# Substitutions in a minibinder against Ferrimonas CcmA

The target is CcmA, a bactofilin family protein from Ferrimonas: MFGKTKKSRAGLTYFAQSTRLEGSLHVEGDCVVDGHIIGELTATGLIVVESAGTIEGQVTAEQVQVEGKITGNLECQRLTIAASGTVEGEIVTDKIEIFNGGQFIGSRVKDKPKLLENKQPELEIACSKAS

The starting minibinder is: SERTIKVLGNTLRVRPLPPNKNGYPSWSYRGRVPDNPRKVLQKIFDAQDEILKEGEETKVLINLKDGGLLDVKPVAPSEEALEKFERKLKRLSQ

Backbone model:
Amino acid sequence: MFGKTKKSRAGLTYFAQSTRLEGSLHVEGDCVVDGHIIGELTATGLIVVESAGTIEGQVTAEQVQVEGKITGNLECQRLTIAASGTVEGEIVTDKIEIFNGGQFIGSRVKDKPKLLENKQPELEIACSKAS
Amino acid sequence: SERTIKVLGNTLRVRPLPPNKNGYPSWSYRGRVPDNPRKVLQKIFDAQDEILKEGEETKVLINLKDGGLLDVKPVAPSEEALEKFERKLKRLSQ
């Protein structure tokens, strides 16, 4: 009976409307952005950009839902652009959905090309090196 | 001269647009996609993915409105690149 139960809310990070951040941020779990972030945001789970929220730069997550605005580069497994959402930039994602009112401007590729080298620093981070 | 194409049985009207301020040609693909907007959008993104992998620099502007009204505006450095996009979209939409 000695197992860790993964709670969906255990890793929720929230950036309120008054938040202005510039830099590289790494979040374990889910993240809600209602403020303004410039730079790099990485989450291990879901990023939700609320209607007042903006991210400019690079975004990496498992899933991304946008009601506000993302400009730049985005890598995820699934991107959802909601009715008020705008995504502008270069996107790497397997699935992309746009709801009525949503807008996309840019380029989308399905996967990163296999032309990348065998050694990828991010791949090493994603893999448990202890094994 | 407007023409039409079909994507998964949905008819889209094709209209050339004036060049943008950068001079890049663009076309508008517009039509109603009431039942399967998700699948039609995936074909559009897959077509773009293929031409990007061939080295063509392209962008799309996509709006989806009430009633499944879809407007897609690919922008590319040449009309040849726009023609490639359309050929890929038609092939993927069989």

Every structure here is predicted, and every verdict on binding is computed from those structures rather than measured.

1. What happens when we change the binder's aspartate 49 to glutamate, in helix 1? Predicted binding is weaker. Asp49 rests against target Val109 and hydrogen bonds to the backbone of Lys110. The glutamate design cannot be placed reliably on the target, so its contacts offer no explanation, and we keep the starting design.

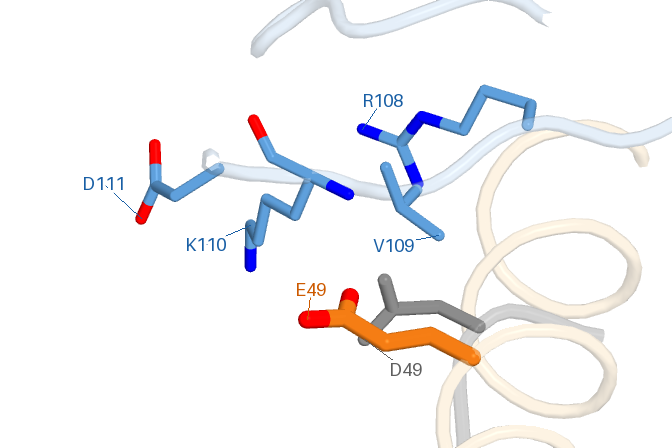
Aspartate 49 to glutamate is overlaid on the earlier pose, with the old side chain gray, the new one orange and target Arg108 to Asp111 blue. Here and below, any dashes link polar atoms that lie close in one sampled model; the text counts only contacts that most of the models share.

2. What about arginine 38 to asparagine, in the same helix? This is predicted to boost binding greatly. Arg38 forms a salt bridge with target Glu97, whereas Asn38 still touches Glu97 and hydrogen bonds to the backbone of Ile98. A short amide probably suits this strand's backbone better than a long, flexible charged group. We carry Asn38 forward.

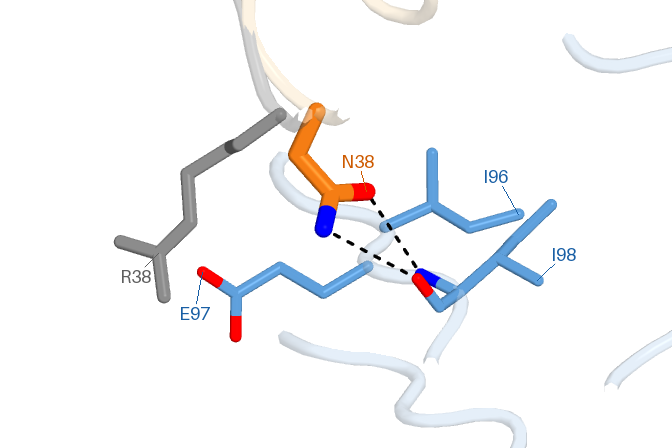
Arginine 38 to asparagine appears beside target Ile96, Glu97 and Ile98, with the old binder overlaid on the new pose.

3. How does threonine 58 to valine, in a binder loop, fare? The modelled interaction gets much weaker. The backbone of Thr58 hydrogen bonds to target Ser107, while Val58 only grazes Gly106 and Ser107. The binder shifts, its Phe45 losing contact with target Ile98 and its Asn63 losing a hydrogen bond to target Gln103. Swapping a hydroxyl for a methyl may unsettle the loop.

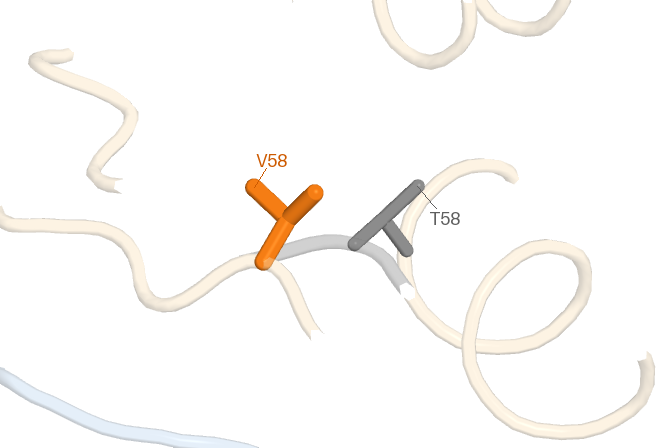
Threonine 58 to valine is shown with no target residue near enough to draw.

4. What if we combine aspartate 49 to methionine with asparagine 63 to threonine, in the binder's strand 4? Predicted binding is far weaker, and no dependable arrangement emerges. Methionine cannot repeat the hydrogen bond from Asp49 to target Lys110, and the shorter threonine may not reach target Gln103 as Asn63 does. Either could be responsible.

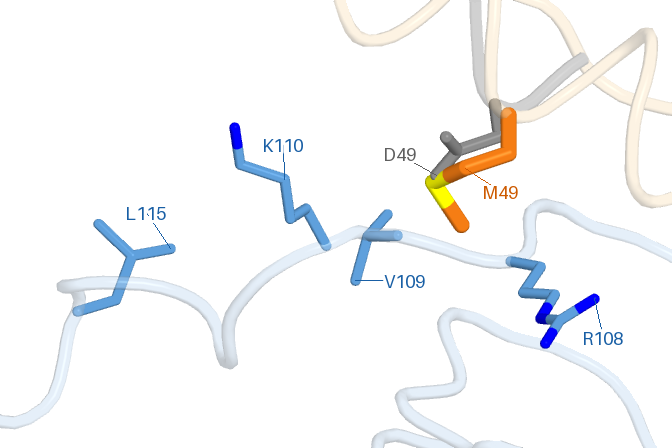
Aspartate 49 to methionine is shown with target Arg108, Val109, Lys110 and Leu115.

5. What follows from phenylalanine 45 to glutamine in helix 1, together with isoleucine 62 to methionine in strand 4? The pair is predicted to diminish binding sharply. Both original residues lie against target Ile98 and Phe104, and Phe45 also meets Ile96 and Arg108. In a shifted pose, Gln45 hydrogen bonds to the Ile96 backbone, and Met62 pairs with Gly106 instead of Phe104. Neither touches Ile98, suggesting a loss of hydrophobic burial that new salt bridges from binder Asp49 cannot repay.

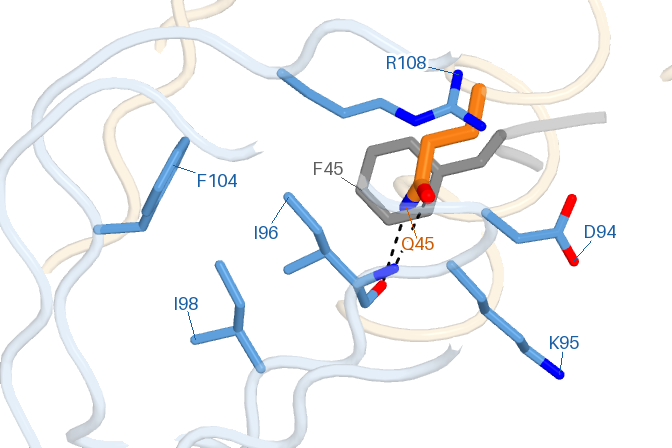
Phenylalanine 45 to glutamine is shown among target residues including Ile96, Ile98, Phe104 and Arg108.

6. And glutamine 42 to tyrosine with lysine 53 to arginine, both in helix 1? Predicted binding is much weaker. Gln42 only brushes target Arg108, as Lys53 does Leu115, yet the new design has no trustworthy placement. Such faint contacts do not explain the loss, and we cannot separate the two substitutions.

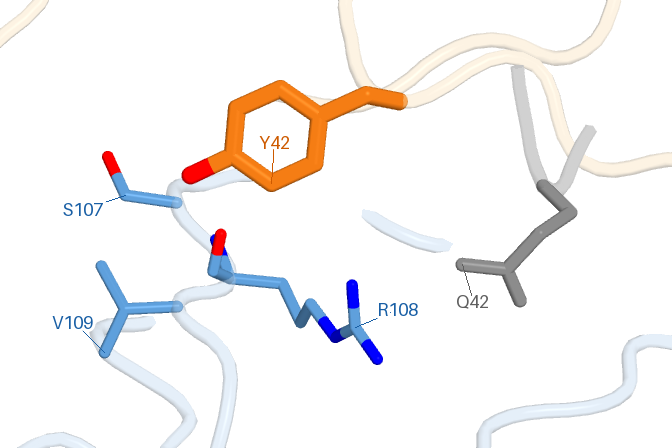
Glutamine 42 to tyrosine is overlaid on the earlier pose beside target Ser107, Arg108 and Val109.

7. Where does phenylalanine 45 to asparagine, paired with asparagine 63 to aspartate, take us? The modelled interaction gets far weaker, and the binder's position becomes uncertain. A small polar residue presumably cannot cover target Ile96, Ile98 and Phe104 as the ring does. Aspartate also removes a hydrogen bond donor beside target Gln103, so the blame may be shared.

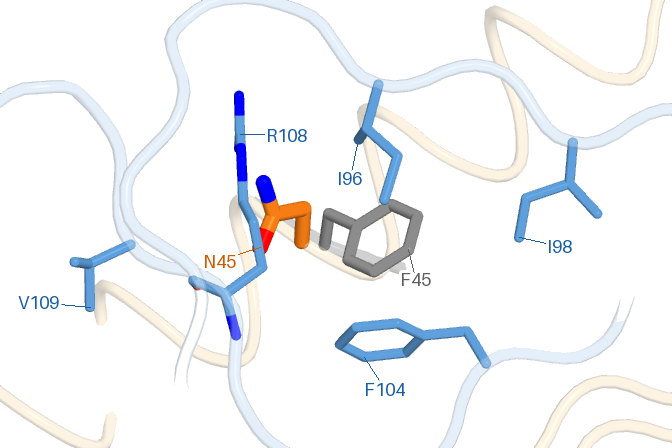
Phenylalanine 45 to asparagine is overlaid on the earlier pose near target Ile96, Ile98, Phe104 and Arg108.

8. What would you expect from leucine 64 to tyrosine, in strand 4? It is predicted to diminish binding greatly. Leu64 nestles against target Ile98, Phe99 and Asn100 while its backbone pairs with Gly101 and Gly102. Tyr64 still touches Ile98, but pairs with Phe104 in a different pose. The long phenol side chain may not fit the original site.

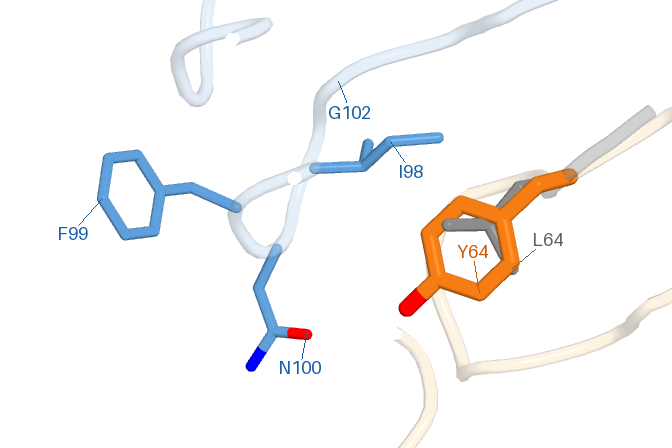
Leucine 64 to tyrosine appears with target Ile98, Phe99, Asn100 and Gly102, the old binder overlaid on the new pose.

9. How about glutamine 48 to glutamate, in helix 1? Predicted binding is far weaker, with no reliable model of the complex. Gln48 lies against target Ser107 and hydrogen bonds to the backbone of Gly106 and Arg108. Glutamate has nearly the same shape but cannot donate to a backbone carbonyl, which is the likely difficulty.

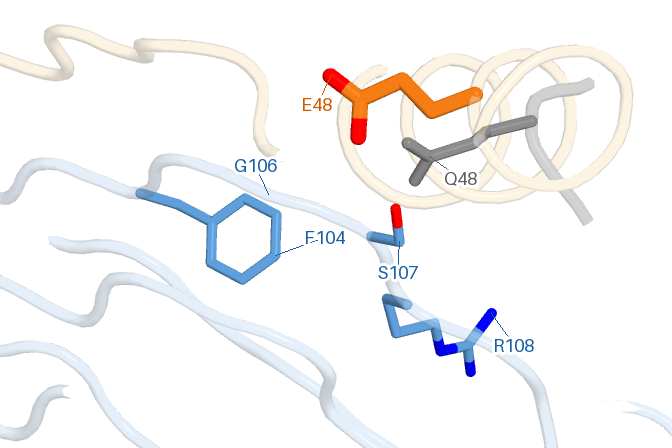
Glutamine 48 to glutamate is overlaid on the earlier pose beside target Phe104, Gly106, Ser107 and Arg108.

10. What does aspartate 49 to glutamate do now that the binder carries Asn38? The modelled interaction gets stronger, and Glu49 joins the best design so far. It keeps the contact with target Val109 and the hydrogen bond to the Lys110 backbone. Binder Asp46 loses its salt bridge to Arg108 and binder Thr58 its bond to Ser107, so the contacts do not explain the gain. Since this substitution hurt the starting design, its effect evidently depends on the rest of the binder.

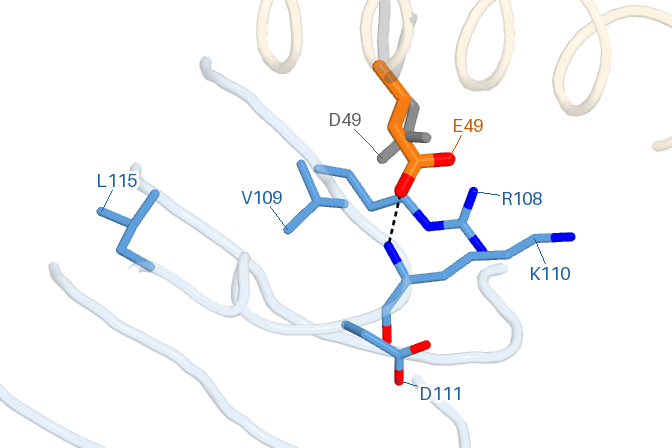
Aspartate 49 to glutamate is shown with target Arg108 to Asp111 and Leu115.

11. What comes of leucine 64 to phenylalanine? Predicted binding is much weaker. Phe64 retains leucine's contacts with target Ile98, Phe99 and Asn100 and its backbone pairing, and binder Asp66 even gains a backbone hydrogen bond to Asn100. The contacts leave the result unexplained, although a bulky ring may sit less comfortably against this target loop.

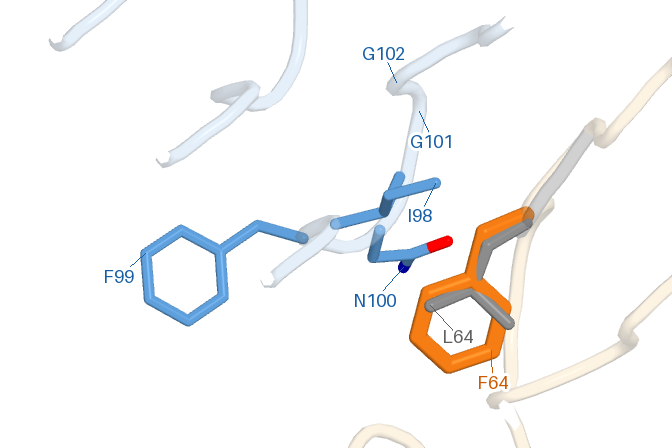
Leucine 64 to phenylalanine is shown against target Ile98 to Gly102.

12. How does the design respond to leucine 61 to tyrosine, in strand 4? Predicted binding is about the same. Either side chain leans on target Ile105, which suggests room for different shapes here. The salt bridge from binder Asp46 to target Arg108 returns without evident benefit, and we keep the best design so far.

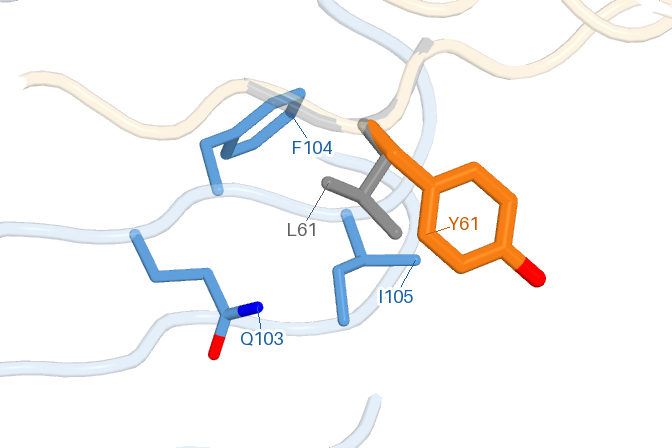
Leucine 61 to tyrosine is shown with target Gln103, Phe104 and Ile105.

13. What if leucine 61 to glutamine comes with leucine 64 to histidine? Together they are predicted to boost binding, and both are carried forward. Gln61 still touches target Ile105. His64 preserves leucine's contacts and adds hydrogen bonds to the backbone of Ile98, Phe99 and Asn100. Binder Asp66 also gains bonds to Asn100, and binder Asp46 its salt bridge to Arg108. A compact polar ring plausibly suits this loop, but no design tests either substitution alone.

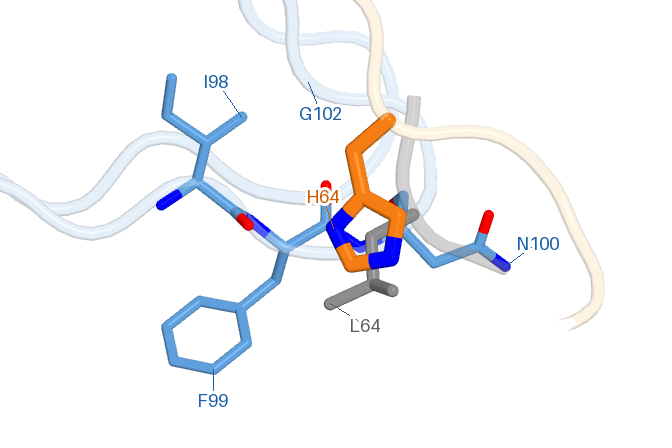
Leucine 64 to histidine is shown with target Ile98, Phe99, Asn100 and Gly102.

14. What is the effect of asparagine 38 to tyrosine? The modelled interaction gets much weaker. Tyr38 touches target Glu97 but lacks the hydrogen bond to the Ile98 backbone, just as arginine does, which suggests that this bond matters. Polar contacts appear elsewhere, but binder Ile62 leaves target Phe104 and binder Asn63 loses its hydrogen bond to Gln103.

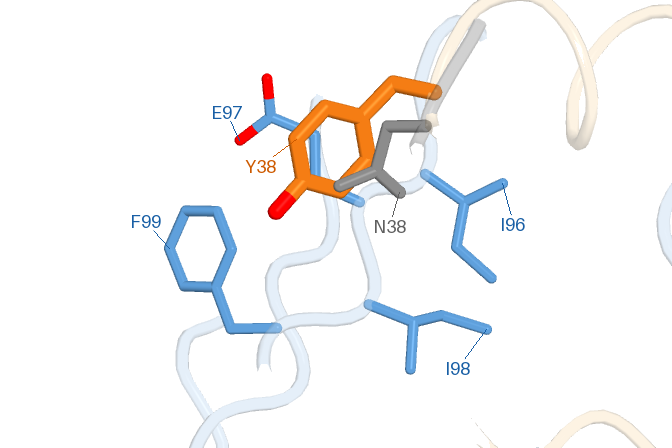
Asparagine 38 to tyrosine is shown beside target Ile96 to Phe99.

15. And lysine 59 to proline, in strand 4? Predicted binding is essentially unchanged, so Lys59 stays. Both residues touch target Gly106, and proline also reaches Leu123 and Ile125 near the end of the target chain. Those added contacts apparently bring no net advantage.

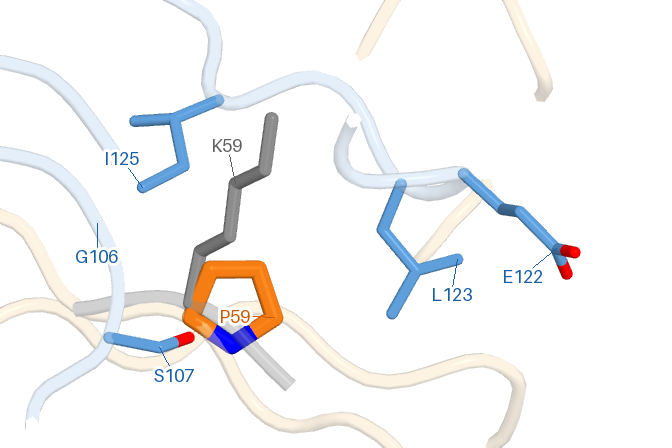
Lysine 59 to proline is shown with target Gly106, Ser107, Glu122, Leu123 and Ile125.

16. What does tyrosine 24 to leucine do, in a binder loop? The modelled interaction stays much the same, and the substitution is not kept. Neither residue makes a consistent contact with the target, which probably explains the indifference.

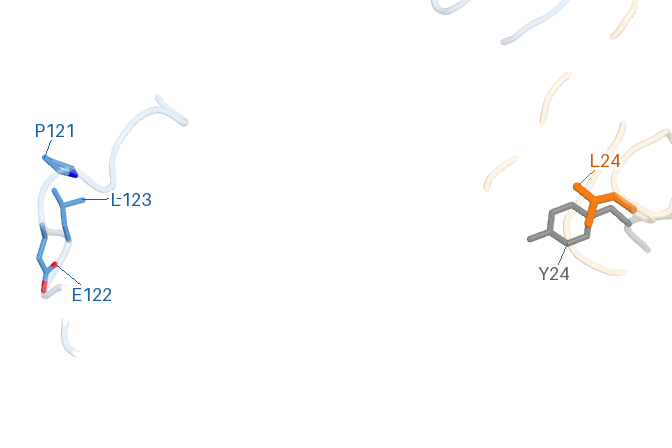
Tyrosine 24 to leucine is shown with target Pro121, Glu122 and Leu123.

The best design overall is design 13, carrying Asn38, Glu49, Gln61 and His64. Its interface is modelled with confidence, and its predicted binding is far stronger than that of the start.

Its sequence is: SERTIKVLGNTLRVRPLPPNKNGYPSWSYRGRVPDNPNKVLQKIFDAQEEILKEGEETKVQINHKDGGLLDVKPVAPSEEALEKFERKLKRLSQ

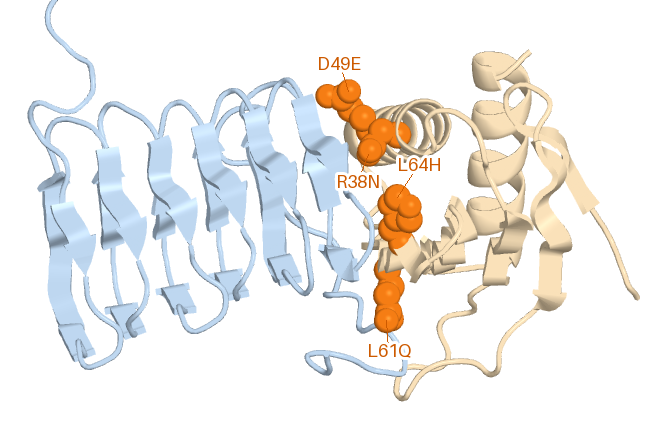
The whole final complex shows the target in pale blue and the binder in pale orange, with side chains that differ from the start as orange spheres.

What, then, does this target want from a binder? The predictions favor a strand and a helix that together grip the target from Ile96 to Lys110. On the binder strand, Val60, Ile62 and His64 pair backbone to backbone with target Gly106, Phe104, Gly102 and Gly101. Hydrophobic side chains at binder positions 41, 45, 60 and 62 cover the patch around target Ile98 and Phe104, though Phe45 and Ile62 are only ever replaced in paired substitutions.

Around that patch, the predictions favor side chains that hydrogen bond to the target's backbone: a short amide at binder position 38, a neutral amide at 48, an acid at 49 (glutamate when Asn38 is present), and histidine at 64, seen only alongside Gln61. Binder Asp46, Asn63 and Asp66 add polar contacts with target Arg108, Gln103 and Asn100, while positions 24, 59 and 61 tolerate the changes tried.

The predictions argue against arginine or tyrosine at 38, glutamate at 48, valine at 58, and phenylalanine or tyrosine at 64. With less certainty about which substitution is at fault, they also disfavor the pairs that make position 45 polar, replace Asn63, or enlarge positions 42 and 53 together.